A lone leucine sits among polar neighbours on a strand of the target, an acyl-CoA thioesterase from Chloroflexota. That strand, nearby loops and a helix rich in charged residues form the site for an antibody Fv. Every complex here is modelled, and every binding outcome is a prediction rather than a measurement.

Target: MRFAETDAMGVVHHSAYIVWFEAARVAWMEAIGLPYAEFAASGHHFSVTGLRGEYRAPARFGDVVRVTASLSQLRSRQVTFEYTVTHAETGQLLMTGATDHICVDLEGKMTRIPDVFVERIRSGIEKLAAGHP

Starting Fv: VH: DVQLQESGPSLVKPSQTLSLTCSVTGDSISSGRWSWIRKFPGNRLEYMGFVIDEKHKKYNPSLKSRISITRDTSKNQYYLDLNSVTTEDTATYYCANSEGRYWGQGTLVTVSA VL: DIVLTQSPATLSVTPGNSVSLSCRASQSVLDWLHWYQQKSHESPRLLIKYADELESGIPSRFSGSGSGTDFTLSINSVETEDFGMYFCQQGAGSPYTFGGGTKLEIK

Predicted complex (target, then binder):
Amino acid sequence: MRFAETDAMGVVHHSAYIVWFEAARVAWMEAIGLPYAEFAASGHHFSVTGLRGEYRAPARFGDVVRVTASLSQLRSRQVTFEYTVTHAETGQLLMTGATDHICVDLEGKMTRIPDVFVERIRSGIEKLAAGHP
Amino acid sequence: DVQLQESGPSLVKPSQTLSLTCSVTGDSISSGRWSWIRKFPGNRLEYMGFVIDEKHKKYNPSLKSRISITRDTSKNQYYLDLNSVTTEDTATYYCANSEGRYWGQGTLVTVSA
Amino acid sequence: DIVLTQSPATLSVTPGNSVSLSCRASQSVLDWLHWYQQKSHESPRLLIKYADELESGIPSRFSGSGSGTDFTLSINSVETEDFGMYFCQQGAGSPYTFGGGTKLEIK
Repeated sequence: MRFAETDAMGVVHHSAYIVWFEAARVAWMEAIGLPYAEFAASGHHFSVTGLRGEYRAPARFGDVVRVTASLSQLRSRQVTFEYTVTHAETGQLLMTGATDHICVDLEGKMTRIPDVFVERIRSGIEKLAAGHP
Repeated sequence: DVQLQESGPSLVKPSQTLSLTCSVTGDSISSGRWSWIRKFPGNRLEYMGFVIDEKHKKYNPSLKSRISITRDTSKNQYYLDLNSVTTEDTATYYCANSEGRYWGQGTLVTVSA
Repeated sequence: DIVLTQSPATLSVTPGNSVSLSCRASQSVLDWLHWYQQKSHESPRLLIKYADELESGIPSRFSGSGSGTDFTLSINSVETEDFGMYFCQQGAGSPYTFGGGTKLEIK
């Protein structure tokens, strides 16, 4: 089951999907009420450990795309995001992807996501899924 | 060295409010997640809810209209209020920290006329 | 609510033998599964957190395994102080829930 989704829009080069995924993750964190900057200021970071993707159709230079992120797994030390990339005008599916992350401290050592942040993420997902005013 | 200690009445009459205090030493309650759990006769455990701060609390839906968990960071205490109790609320009540590493000793509360 | 079903309800064992206790969840709890021991007249004691992480100060004869819906607590070479109740608890979904417990008793 997916957690709540958010998206980002922009004009991007067709080879920059890693940057698209990152922008969508940051926007997702903002939307659920735990801005990434606040998470980082607490001494924690999500470090990418895996990336996968499937191209479904080519994107052209200058195209506007919509990148939607959702949290598909929330474990005690790990999270997985899933993404879709669609053409903003036509809605055509261009790409699907996922990223796996570990939570690390400032020294890069794997650490547990603080309980308070886990609960804030869950509350934010519930609020987003329950309806947008 | 973290210690939690429950305090409050051991006997409460039906329809009254059960009020308990958890006093914490060795750690500050201004950060973290602070919980109440109860154990019924017959060894059934129920997670009642937790408080992080005024904006982040969560209660068991079966208790949501009756339960309130609050804190006083200046006293390093957090509280359970359970309204409109019945004999079915007779249990041993525990406070515990977010990881469940530290628990109070538990206090038996009997609801009886 | 996520239901945790523990089996067996009672397990009789001779000290020195090894045992495994089962906890099954009605839906996936990923790694949000914890194990507690409770002896008579004592508070619950955390043994295993996040399915397989041994809590500090707990003897290494205890171990946990599993993910998703099926979890196991193993006690290698049971000692007399290990007898009592064992509960699993999930922290994946609200409300958090406990299993019904397994009583470990001397045979």

H: and L: mark the binder's heavy and light chains, each numbered sequentially; target residues have no prefix. Each trial mutates the parent sequence, meaning the best design so far.

## Trial 1

Problem: What is your verdict on H:S30→T with H:H56→Y: a help, a hindrance, or neither?

Solution: Neither, really; predicted binding is about equal, and the parent sequence stands. Position H:30 in CDR-H1 makes no lasting contact with either side chain. In CDR-H2, tyrosine keeps the histidine's packing against R120 and also reaches S123. Elsewhere, R112 loses both its salt bridge with H:E99 and its proximity to the like-charged L:K49, so the changes may cancel.

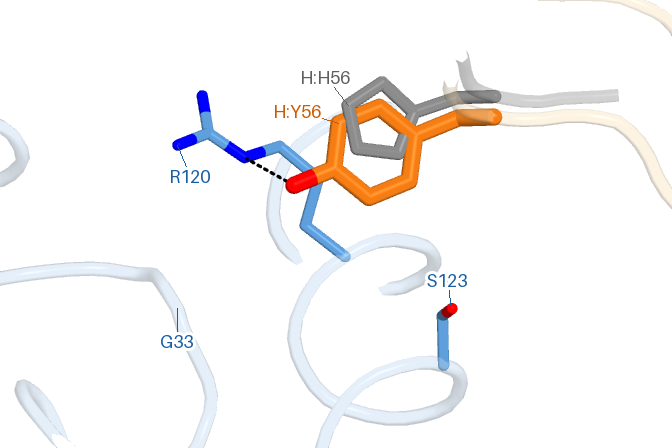
H:H56→Y beside R120 and S123, with the old side chain gray, the new one orange and target residues blue. Throughout, dashed lines are the polar contacts of just the one model drawn; some don't hold up in repeat predictions, and the text doesn't count them.

## Trial 2

Problem: Do L:W32→F and L:Y96→F leave binding better or worse?

Solution: Far worse, by prediction, and both are discarded. In CDR-L1, L:W32 hydrogen-bonds to the L74 backbone and rests against L74, R75, S76 and V118. In CDR-L3, L:Y96 hydrogen-bonds to E119 and R122. Phenylalanine can make none of these bonds, and losing them together may matter, but the variant has no reliable pose to confirm this.

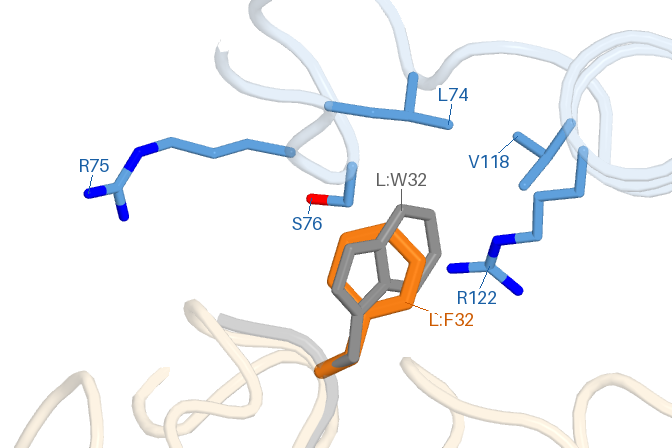
L:W32→F overlaid on the parent's pose, near L74, R75, S76 and V118.

## Trial 3

Problem: Do L:D31→T and L:Y96→M make this binder stickier?

Solution: Yes, stickier in the model, and this becomes the parent sequence. In CDR-L1, aspartate contacts R75 and S76, whereas threonine lies against Q73 and hydrogen-bonds to the L74 backbone. Methionine gives up the tyrosine's bonds to E119 and R122, only grazing the latter. The pose shifts, breaking heavy-chain salt bridges to E119 and E126 while adding packing at D115 and V116. Releasing the old polar anchors may let the Fv settle better, though neither mutation is tested alone.

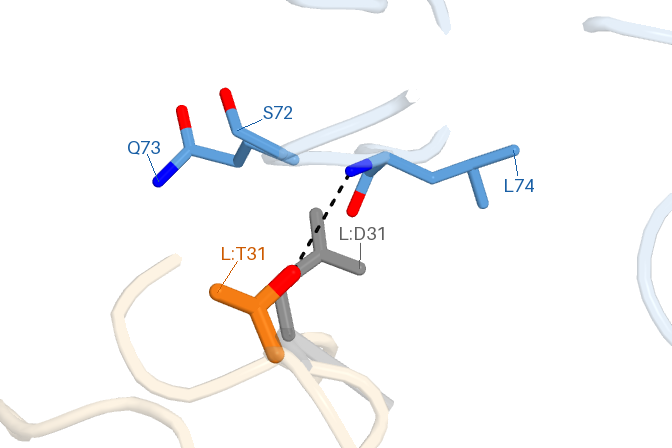
L:D31→T near S72, Q73 and L74, with the earlier binder overlaid on the variant's pose.

## Trial 4

Problem: What is the likely effect of H:I52→Y with H:E99→Q?

Solution: A large predicted loss in binding, so neither is kept. H:I52 in CDR-H2 fits against V116 and E119, where a tyrosine may be too bulky. Glutamine in CDR-H3 removes the charge that pairs H:E99 with R112. Both explanations are tentative, because the variant cannot be placed with confidence.

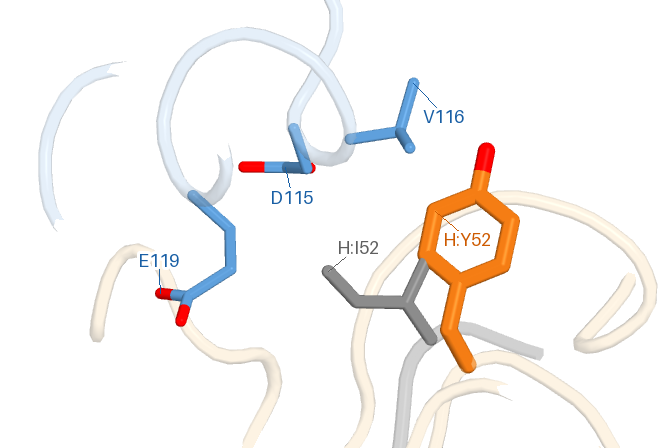
H:I52→Y overlaid on the parent's pose, near D115, V116 and E119.

## Trial 5

Problem: If the parent sequence acquires L:K49→M and L:G93→R, which way does binding move?

Solution: Upward, the model predicts, and both are carried forward. At framework position L:49, a hydrogen bond to S76 dwindles to a light touch. In CDR-L3, arginine brushes R122 and E126, as glycine does, and also A129. These faint contacts explain little. The benefit may be indirect: L:T31 and L:Y50 gain hydrogen bonds to Q73 and H:R101 meets R112, although bonds to L74 and R122 disappear.

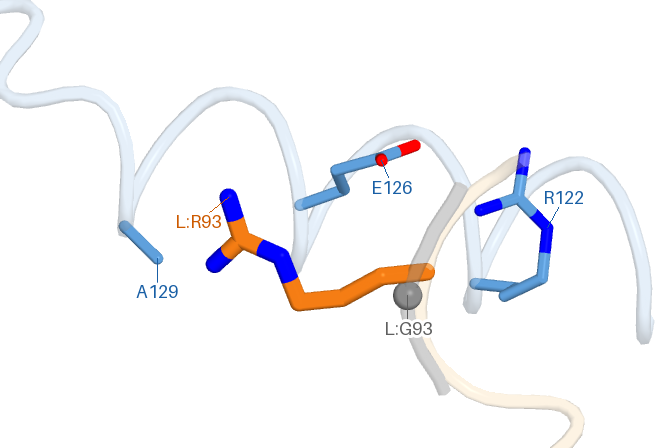
L:G93→R beside R122, E126 and A129.

## Trial 6

Problem: Are L:L30→I and L:W32→F together a help, a hindrance, or neither?

Solution: Neither; computed binding hardly changes, and the parent sequence stays. Tryptophan spans L74, V118, I121 and R122, while the smaller phenylalanine keeps only L74. Isoleucine, however, packs against S72 and I125, where leucine merely skims I125, and this may compensate. Hydrogen bonds to Q73 are lost, but L:T31 regains the L74 backbone.

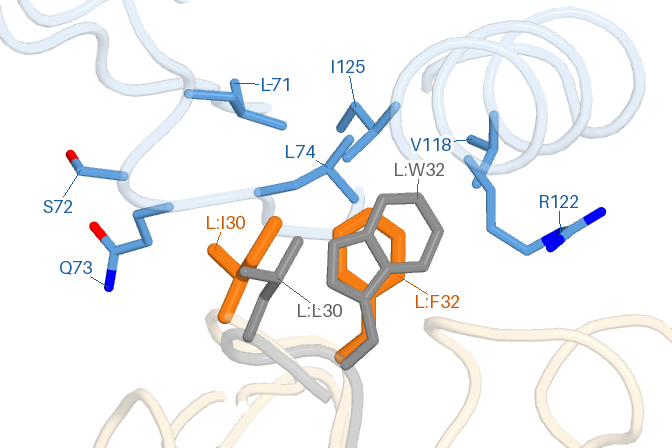
L:W32→F and L:L30→I near S72, L74, V118, R122 and I125.

## Trial 7

Problem: Say whether H:R101→D and L:W32→Y leave binding better or worse.

Solution: Much worse, as modelled, so both are dropped. In CDR-H3, aspartate turns a like-charge encounter with R112 into a salt bridge, which looks attractive. But tyrosine at L:32 retains only L74 and R122, abandoning V118 and I121, and L:T31 and L:Y50 lose their bonds to Q73. The lost hydrophobic packing plausibly outweighs the new charge pairing, though either mutation could contribute.

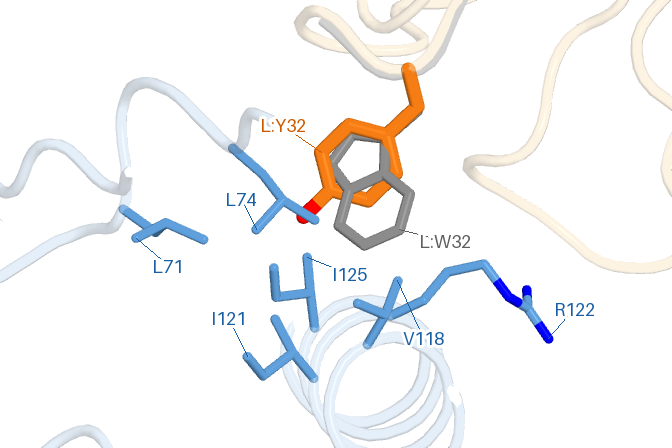
L:W32→Y among L74, V118, I121 and R122.

## Trial 8

Problem: Does pairing L:D52→E with L:R93→S make the binder stickier?

Solution: No, it is predicted to be less sticky, and the parent sequence remains. In CDR-L2, L:D52 both hydrogen-bonds to Q73 and forms a salt bridge with R75. The longer glutamate holds R75 but loses Q73, and the bonds from L:T31 and L:Y50 to Q73 go too. Serine adds a hydrogen bond to E126, apparently too little to compensate.

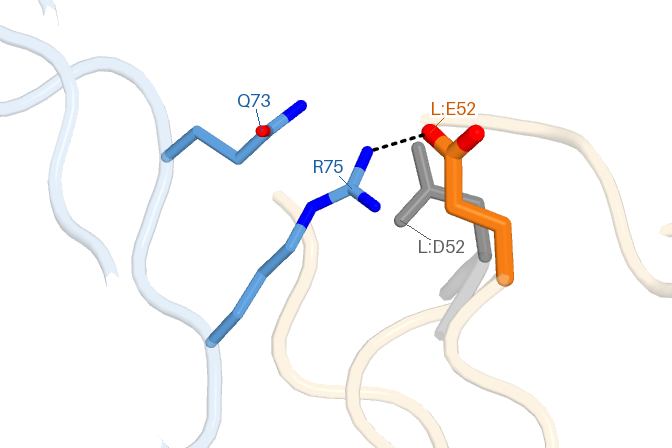
L:D52→E beside Q73 and R75.

## Trial 9

Problem: What effect is likely from H:F50→Y with L:E53→Y?

Solution: A steep loss in predicted binding; neither is retained. H:F50 in CDR-H2 lies against E119, where an added hydroxyl may fit poorly. L:E53 in CDR-L2 packs along R75 and S76 and hydrogen-bonds to the backbone and side chain of S76, an arrangement tyrosine probably cannot copy. No dependable pose emerges to separate these possibilities.

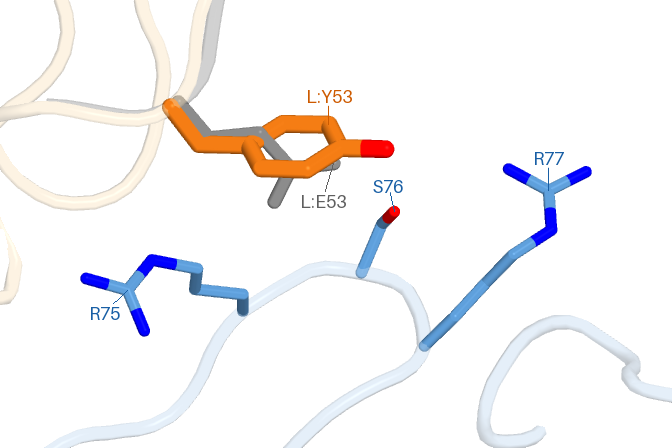
L:E53→Y overlaid on the parent's pose, near R75, S76 and R77.

## Trial 10

Problem: Suppose the parent sequence acquires L:Y50→I and L:D52→G. Where does binding go?

Solution: Sharply downward, by prediction, and both are set aside. In CDR-L2, L:Y50 covers L74 and R75 and makes a backbone hydrogen bond to Q73, while L:D52 engages Q73 and R75. Removing both ring and carboxylate probably undoes this loop's grip, although the variant's placement is too uncertain to inspect.

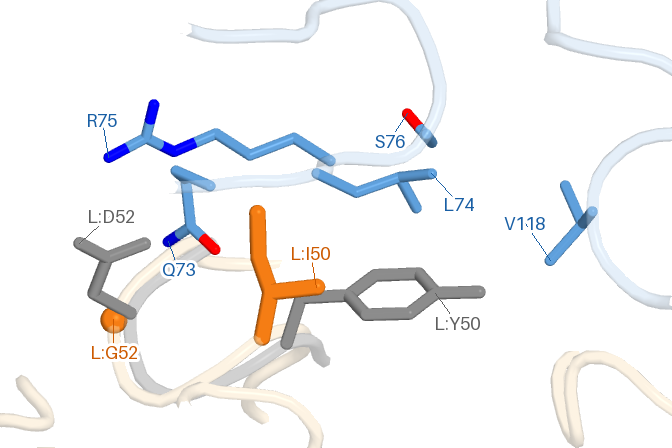
L:Y50→I and L:D52→G overlaid on the parent's pose, near Q73, L74 and R75.

## Trial 11

Problem: How do you judge H:D53→E with L:Y50→F: a help, a hindrance, or neither?

Solution: A major predicted hindrance, so the parent sequence is unchanged. Glutamate in CDR-H2 firms up a faint contact with V116, and phenylalanine keeps L74 and R75 while adding S76. Yet both L:50 and L:T31 lose their hold on Q73. The bond from L:Y50 is a backbone one, so the missing hydroxyl would act indirectly; the contacts do not fully explain so large a drop.

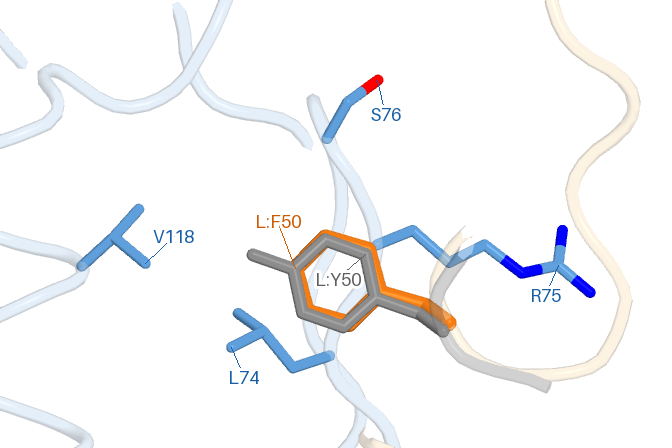
L:Y50→F beside L74, R75, S76 and V118.

## Trial 12

Problem: Is binding better or worse with L:L30→K and L:Y50→F?

Solution: It is computed to be far worse, and neither is adopted. Lysine puts a charge where L:L30 grazes the hydrophobic I125, and phenylalanine again alters the residue facing Q73, L74 and R75. No trustworthy pose results. The recurrence casts suspicion on L:Y50→F without isolating it.

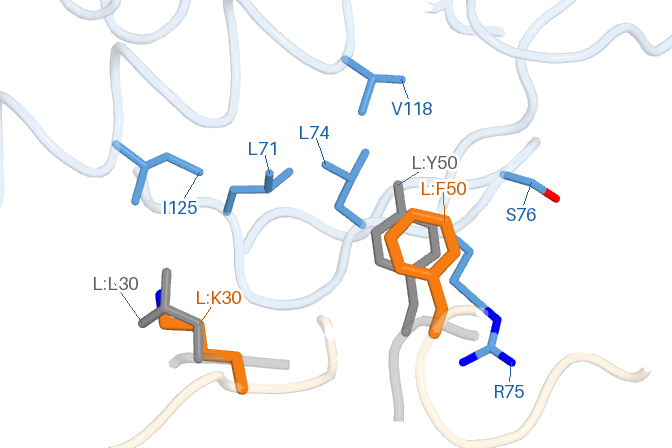
L:Y50→F and L:L30→K near L74, R75, S76 and I125.

## Trial 13

Problem: Is the binder stickier with H:G32→N and L:R93→S?

Solution: No, far less sticky in the prediction, so both are rejected. H:G32 in CDR-H1 scarcely reaches D115, and L:R93 only skims the helix, so their contacts offer no clear cause, and the variant finds no convincing pose. Glycine may allow a tight fit or loop shape that asparagine disturbs, while L:R93→S also figures in the loss in trial 8.

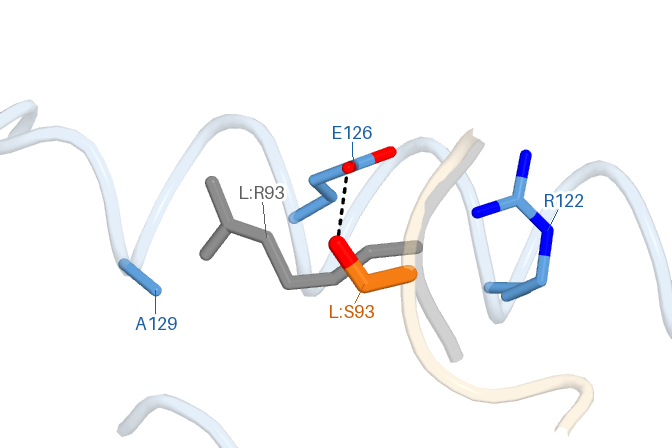
L:R93→S beside R122, E126 and A129.

## Trial 14

Problem: What is the likely result of L:T31→D with L:W32→F?

Solution: A large expected loss in binding, and the parent sequence holds. Aspartate leaves Q73 to bond with S76, and phenylalanine loses I121 while gaining R75. Heavy-chain salt bridges to E119 and E126 return, echoing the starting interface. Since L:W32→F is tolerated alongside L:L30→I, the cause may be the aspartate, the absence of that isoleucine, or both.

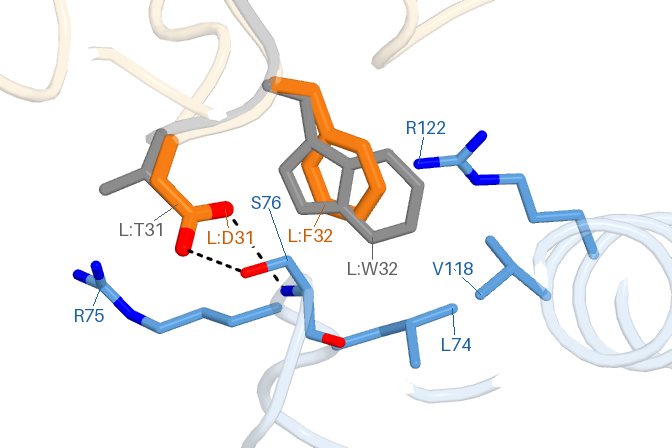
L:W32→F and L:T31→D near L74, R75, S76 and V118, with the parent overlaid on the variant's pose.

## The design and its site

The best design comes from trial 5. It carries L:D31→T, L:K49→M, L:G93→R and L:Y96→M, and is predicted to bind far better than the start, with a confidently modelled interface.

Final Fv: VH: DVQLQESGPSLVKPSQTLSLTCSVTGDSISSGRWSWIRKFPGNRLEYMGFVIDEKHKKYNPSLKSRISITRDTSKNQYYLDLNSVTTEDTATYYCANSEGRYWGQGTLVTVSA VL: DIVLTQSPATLSVTPGNSVSLSCRASQSVLTWLHWYQQKSHESPRLLIMYADELESGIPSRFSGSGSGTDFTLSINSVETEDFGMYFCQQGARSPMTFGGGTKLEIK

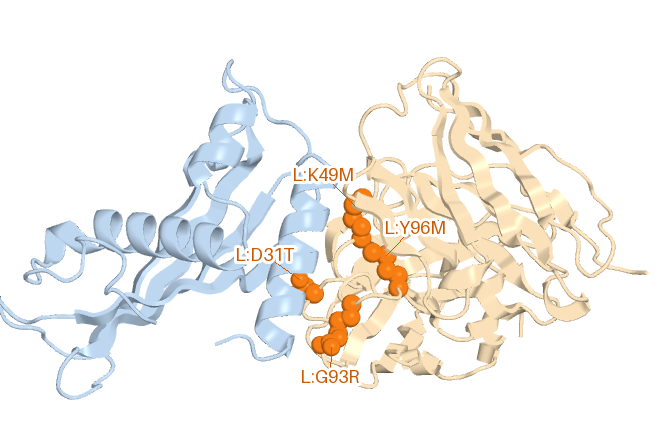
The whole final complex, with the target pale blue, the binder pale orange and side chains that differ from the start as orange spheres.

The predictions favor a light chain that grips the stretch from Q73 to S76, using threonine at L:31, tyrosine at L:50, a short carboxylate at L:52 and glutamate at L:53. They also favor broad hydrophobic cover over L74, V118 and I121, supplied by tryptophan at L:32; a smaller ring breaks even only alongside isoleucine at L:30. Along the helix, H:F50, H:I52 and H:H56 provide packing at V116 and E119, H:R33 and H:S98 hydrogen-bond to D115, and the CDR-L3 backbone bonds to R122 and E126.

Because the mutations come in pairs, individual preferences remain inferences. Still, the predictions argue against extra bulk at H:32 or H:52, serine at L:93, and even conservative changes in CDR-L2. They also disfavor trading packing and the hydrogen bonds around Q73 for additional salt bridges.